Tuning a minibinder against HypA

The binder covers two neighboring surfaces of hydrogenase maturation factor HypA from Haloarculaceae: an exposed strand near the C-terminus, and a helical face that includes the N-terminus. It pairs backbone to backbone with the strand and lays loops and helices over the face. All structures and binding outcomes here are computed predictions, not laboratory measurements.

Target sequence: MHEFSIAAQILDTAREHAEEEGASYVTRLEIEVGEASHVNPRQLETCMDAAKTDTIAAQATVEIETAAPYAECACGWRGEPAVAENALVYAPDLTCPSCGERIDLAGGDSCRLMSLTVSDEVSDTEESADERESGETA

Starting binder, 70 residues: PPPPPRRVRVLAELDPDRITAARLHRAQPRLVAAMTEAERREFYRLVEAQDGDGLFRLFQRVRRRMRAAQ

Computed backbone of the complex, before any changes:
Amino acid sequence: MHEFSIAAQILDTAREHAEEEGASYVTRLEIEVGEASHVNPRQLETCMDAAKTDTIAAQATVEIETAAPYAECACGWRGEPAVAENALVYAPDLTCPSCGERIDLAGGDSCRLMSLTVSDEVSDTEESADERESGETA
Amino acid sequence: PPPPPRRVRVLAELDPDRITAARLHRAQPRLVAAMTEAERREFYRLVEAQDGDGLFRLFQRVRRRMRAAQ
Repeated sequence: MHEFSIAAQILDTAREHAEEEGASYVTRLEIEVGEASHVNPRQLETCMDAAKTDTIAAQATVEIETAAPYAECACGWRGEPAVAENALVYAPDLTCPSCGERIDLAGGDSCRLMSLTVSDEVSDTEESADERESGETA
Repeated sequence: PPPPPRRVRVLAELDPDRITAARLHRAQPRLVAAMTEAERREFYRLVEAQDGDGLFRLFQRVRRRMRAAQ
């Protein structure tokens, strides 16, 4: 499952960047999934929800956006490669429509961690005293 | 009041085709540490095979056992 590998990479990268920032928590993860990447965004969300548990990102909102494919040719042409609209699988035409040369995708063929949001504390459920299960009020 | 959350730009490309034991250890250290000897052997076998579906199911099984023990 590609999505499991991607989720592990996201969490490792997020931990690394949060440590470099001196932050205690990750509260938001912004992920871009290219339509030509072979990564399923719904499956990635499921993997992220499971994998983030017991990590610095356990309380993070996971936001996943898709990106359309994009290509550039040395001849100067740029654009979205042609794709059969009724195709059962993604099958781009990697021939430049201007000059006829073979081209490669310049974007939309990968998955990226765009950004994360860090915080020095998560205060939603912070206990300020030695409160117990007794229900006594402070 | 605590300082506001801050956004960090990363722009890191992720490689769907590369699974390494080292990365999984760093990403999920408590789950890897909780594996039995049999599960640890299965873990390394699945990494060698690059079997992401198998790894996902293994980690879910370990995670469920850890939750049931709490």

Each step mutates the working design, the best binder so far.

Step 1. Binder Gly52 to Phe and Arg63 to Ile both alter the fourth helix. Gly52 grazes target Met1 and Phe4, while Arg63 touches target Ala50 and hydrogen-bonds to its backbone. This variant roughly matches the working design in predicted binding and is set aside. Phe52 rests against target Met1, His2 and Ser5, while Ile63 loses the hydrogen bond, so a gain and a loss may cancel.

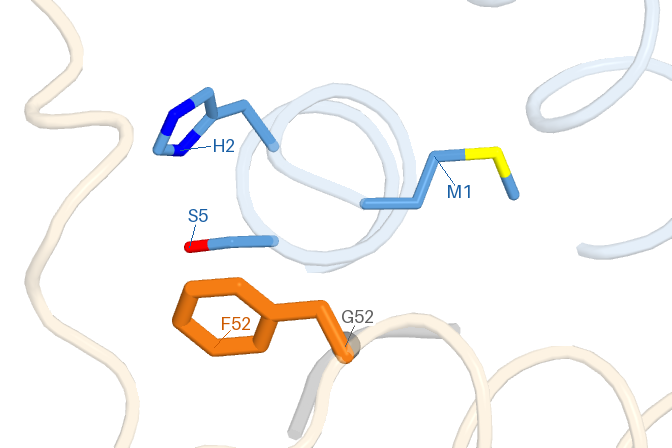
Gly52 to Phe by target Met1, His2 and Ser5, with the old side chain gray, the new one orange and target residues blue. Each close-up shows one of several predicted models, with close polar atoms joined by dashes; a bond that most other predictions lack is treated as absent in the text.

Step 2. Pro16 to Asn changes a loop residue that touches target His2 and Ile6. Predicted binding strength seems level with the working design, which stays. Asn16 retains only its packing against His2, suggesting that proline is not essential here.

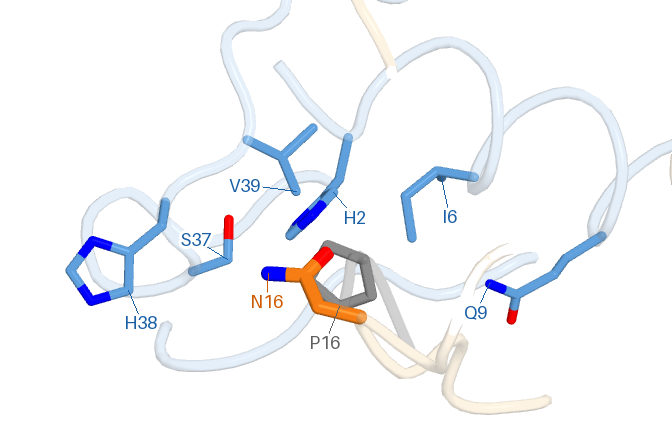
Pro16 to Asn near target His2, Ile6 and Gln9.

Step 3. Leu11 to Met alters the second strand, where leucine lies against target Met114 and pairs with the backbone of Leu113 and Met114. Binding is expected to stay level, and leucine remains. Methionine makes the same contacts, as suits another flexible hydrophobic side chain.

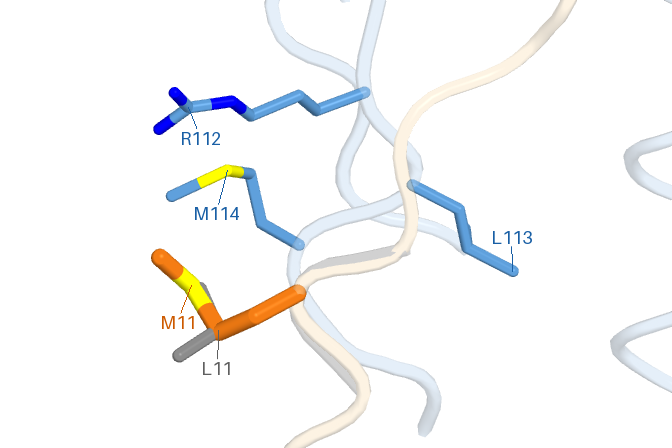
Leu11 to Met beside target Arg112, Leu113 and Met114.

Step 4. Leu31 to Gln replaces a second-helix residue with no lasting target contact. Relative to the working design, the variant is predicted to bind far better, and it is carried forward. Gln31 hydrogen-bonds to the backbone of target Thr53, although binder Gln28 loses its bond to target Ala51. The amide, which can donate a hydrogen bond where leucine cannot, probably anchors this edge of the interface.

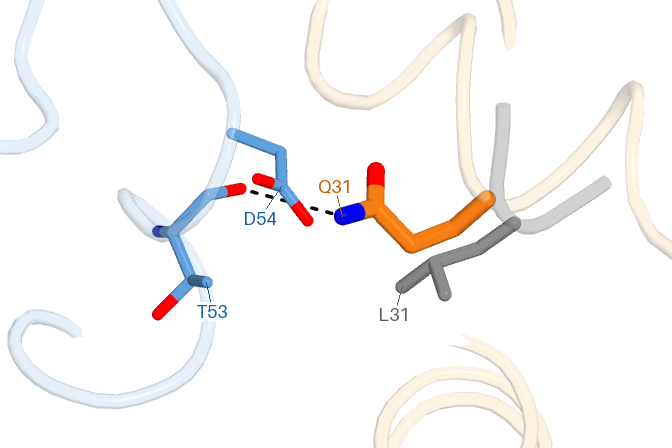
Leu31 to Gln beside target Thr53 and Asp54.

Step 5. Leu14 to Gln changes a loop residue nestled among target Ile6, Gln9, Ile10, Cys111 and Arg112. The mutation appears highly detrimental to predicted binding and is dropped. Glutamine keeps all those neighbors except Arg112, so the likely cost is burying a polar amide against two isoleucines.

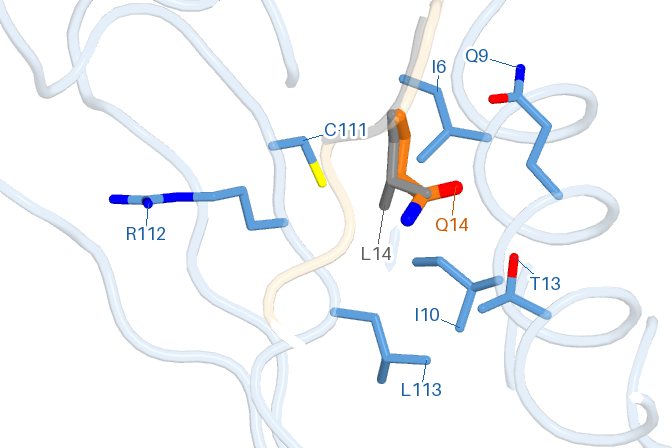
Leu14 to Gln among target Ile6, Gln9, Ile10, Cys111 and Arg112.

Step 6. Ala12 to Pro comes with Gly52 to Phe. Ala12 pairs with the backbone of target Leu113, and Gly52 skims target Met1 and Phe4. Under these mutations, modelled affinity goes down, and neither is kept. Phe52 gains packing, but binder residues 11 and 12 lose their backbone bonds to the target strand. Proline, which lacks a backbone NH, is the likelier cause.

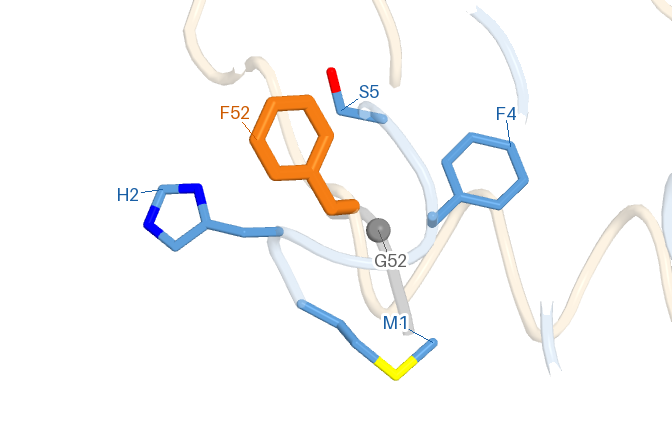
Gly52 to Phe near target Met1, His2, Phe4 and Ser5.

Step 7. Ala12 to Arg and Pro16 to Ser replace the strand partner of target Leu113 and the loop contact to target His2 and Ile6. This binder underperforms the working design in predicted binding and is discarded. Arg12 preserves the backbone pairing, while Ser16 hardly reaches the target. A looser loop is possible, but asparagine was tolerated there, and arginine may share the blame.

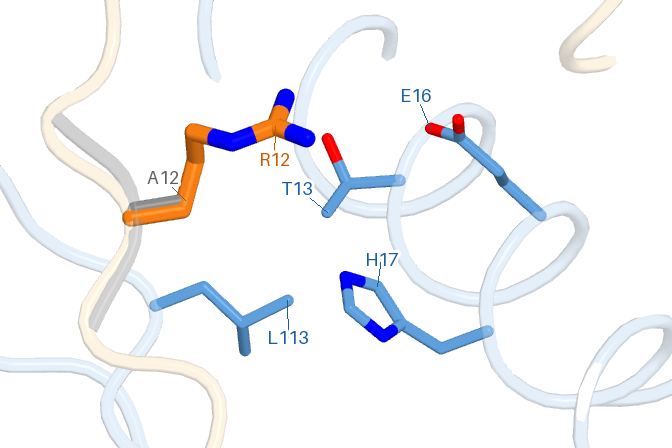
Ala12 to Arg near target Thr13, Glu16, His17 and Leu113.

Step 8. Arg7 to Thr accompanies Met66 to Asn. Arg7, on the first strand, forms a salt bridge with target Glu30 and a hydrogen bond with Ser115; Met66, on the fourth helix, brushes target Asp54. Computed binding strength seems unchanged, so the working design stays. Thr7 bonds to target Thr117 instead, perhaps compensating, and Asn66 makes no stable contact.

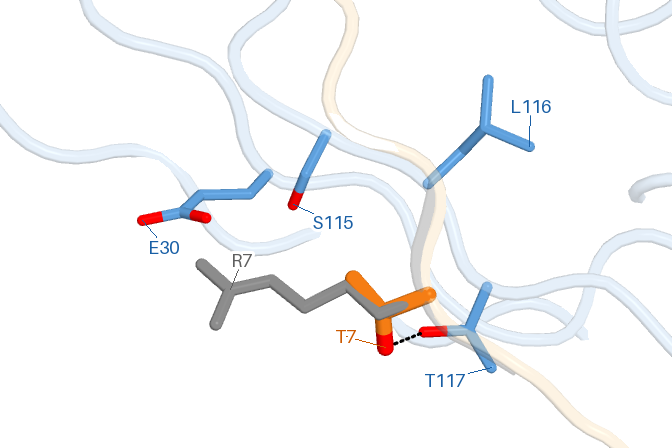
Arg7 to Thr near target Glu30, Ser115 and Thr117.

Step 9. Leu11 to Met again replaces the leucine against target Met114, now with binder Gln31 present. Binding is expected to stay level with the working design, which is retained. Met11 preserves both packing and backbone pairing, probably explaining the tie.

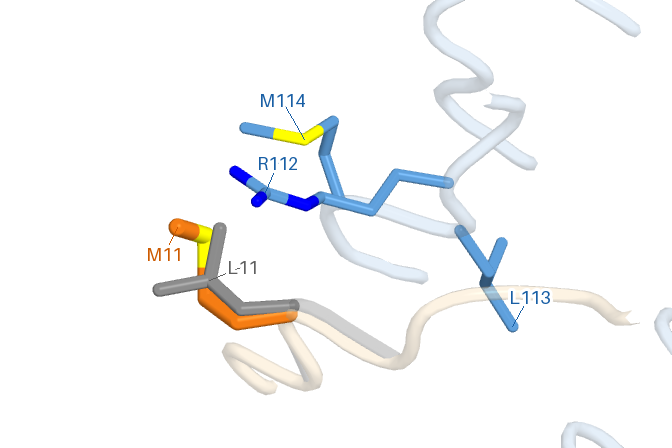
Leu11 to Met alongside target Arg112, Leu113 and Met114.

Step 10. Arg18 to Lys joins Arg23 to Met. The loop backbone at Arg18 bonds to target Ser5, while Arg23, in the first helix, lies across target Ala8, Gln9 and Asp12. Relative to the working design, the pair is predicted to bind better, and both are kept. Met23 holds the same neighbors, the Lys18 backbone adds a bond to target Gln9, and binder Asp15 gains one to target Ser5. The loop may sit more snugly, though neither mutation can be credited alone.

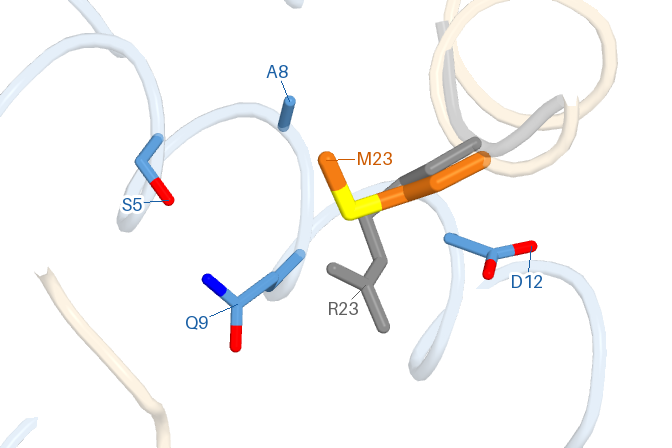
Arg23 to Met near target Ser5, Ala8, Gln9 and Asp12.

Step 11. Met23 to Gln is combined with Gly52 to Phe. Met23 covers target Ala8, Gln9 and Asp12, while Gly52 scarcely meets target Met1 and Phe4. The combination appears beneficial to predicted binding and becomes the working design. Gln23 makes only light contact, Phe52 presses against target Met1, Phe4 and Ser5, and binder Gln31 adds bonds to target Ala51 and Thr53. The ring plausibly fills space that glycine leaves empty, but its effect is not isolated, and its earlier pairings bring no gain.

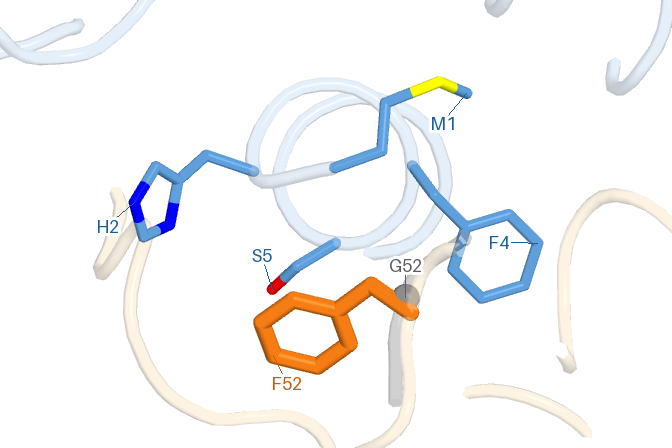
Gly52 to Phe beside target Met1, His2, Phe4 and Ser5.

Step 12. Leu11 to Lys and Leu55 to Lys replace leucines touching target Met114 and Phe4, respectively. Under these mutations, predicted affinity falls sharply, and both are rejected. The binder can no longer be placed reliably, so there are no contacts to interpret. Putting charge into either hydrophobic contact could be responsible.

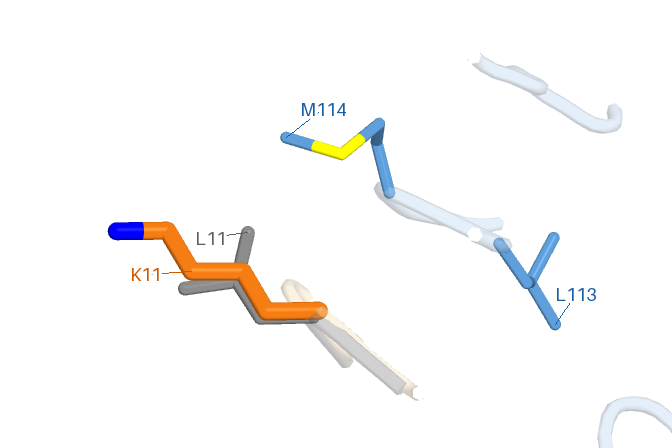
Leu11 to Lys with target Leu113 and Met114.

Step 13. Leu11 to Met revisits the contact with target Met114 in the updated design. This binder matches the working design in predicted binding, and leucine stays. Methionine again reproduces its contacts, so the two seem interchangeable here.

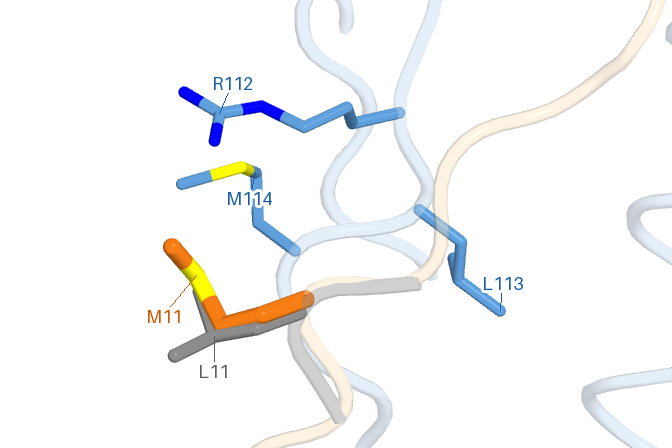
Leu11 to Met near target Arg112, Leu113 and Met114.

Step 14. Asp17 to Gln is paired with Leu55 to Val. Asp17, in the loop, hydrogen-bonds to target His2, and Leu55, in the fourth helix, leans on target Phe4. Predicted binding strength seems far lower than for the working design, and the pair is dropped. Gln17 loses the bond and nearby loop contacts rearrange, while Val55 still touches Phe4. A disturbed loop, a poorer fit by the shorter valine, or both may be at fault.

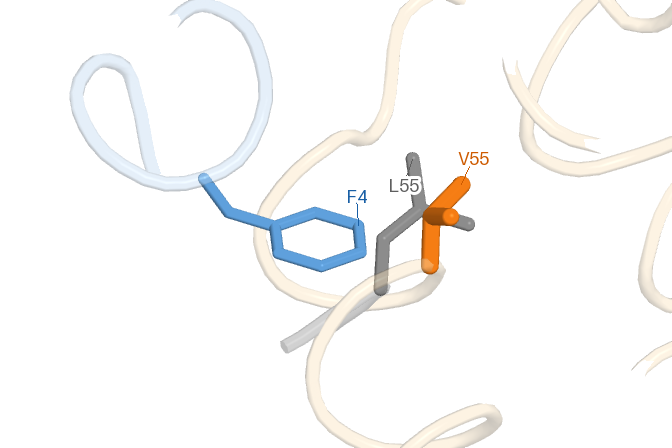
Leu55 to Val beside target Phe4.

Step 15. Leu24 to Met changes a first-helix contact with target Phe4. Binding is expected to decrease, so leucine is retained. Met24 still reaches Phe4, but binder Asp15 and Lys18 lose their backbone bonds to target Ser5. Leucine's branched shape may help seat the helix and the adjoining loop.

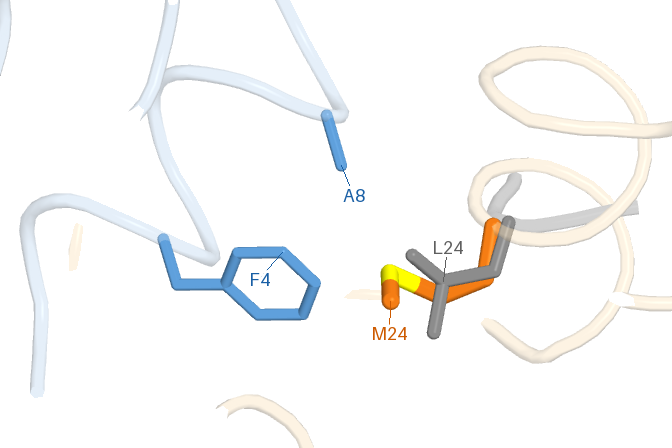
Leu24 to Met beside target Phe4 and Ala8.

Step 16. Phe52 to Tyr comes with Arg63 to Ile. Phe52 contacts target Met1, Phe4 and Ser5, and Arg63 rests on target Ala50. Relative to the working design, this variant is predicted to bind worse and is not kept. Ile63 still touches Ala50, but Tyr52 retains only Met1. The added hydroxyl may displace the ring, though a contribution from Ile63 cannot be excluded.

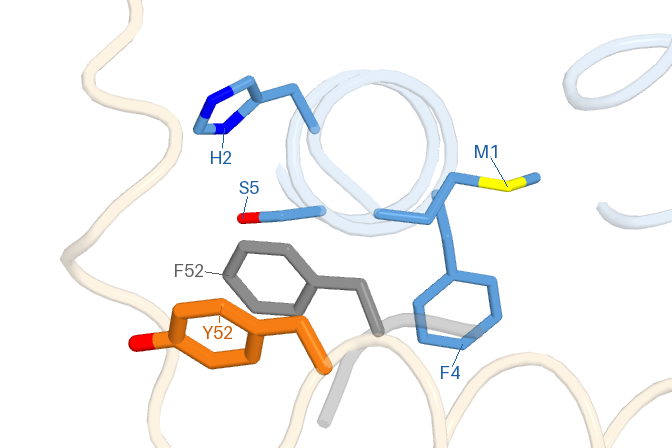
Phe52 to Tyr near target Met1, His2, Phe4 and Ser5.

The best design comes from step 11 and is predicted to bind far better than the start. Its net mutations are Arg18 to Lys, Arg23 to Gln, Leu31 to Gln and Gly52 to Phe.

Final binder: PPPPPRRVRVLAELDPDKITAAQLHRAQPRQVAAMTEAERREFYRLVEAQDFDGLFRLFQRVRRRMRAAQ

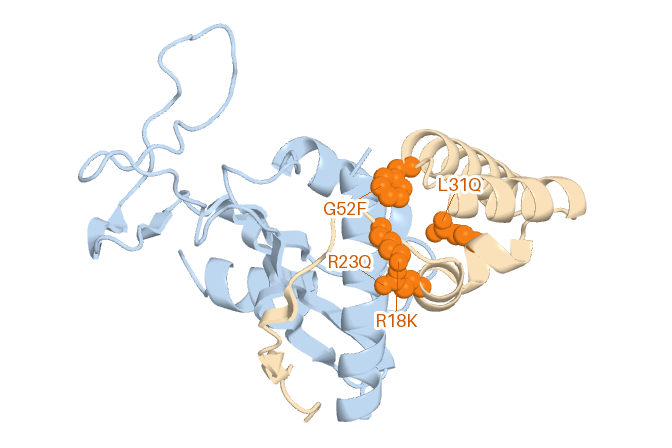
The final complex, with the target pale blue, the binder pale orange and side chains that differ from the start as orange spheres.

Along HypA's strand, the predictions favor backbone pairing through binder residues 6, 8, 10 to 12 and 14, with leucine or methionine at 11 and hydrophobic leucine at 14. On the helical face, they favor surrounding target Phe4 with binder Leu24, Phe52, Leu55, Phe56 and Phe59. Polar groups suit sites with hydrogen-bond partners: binder Gln31 by target Thr53, the clearest single gain, and the binder loop from Asp15 to Lys18 by target His2, Ser5 and Gln9.

The predictions disfavor glutamine at binder position 14 and methionine at 24. Paired mutations argue, less certainly, against proline at 12, lysine at 11 or 55, valine at 55, tyrosine at 52 and giving up Asp17.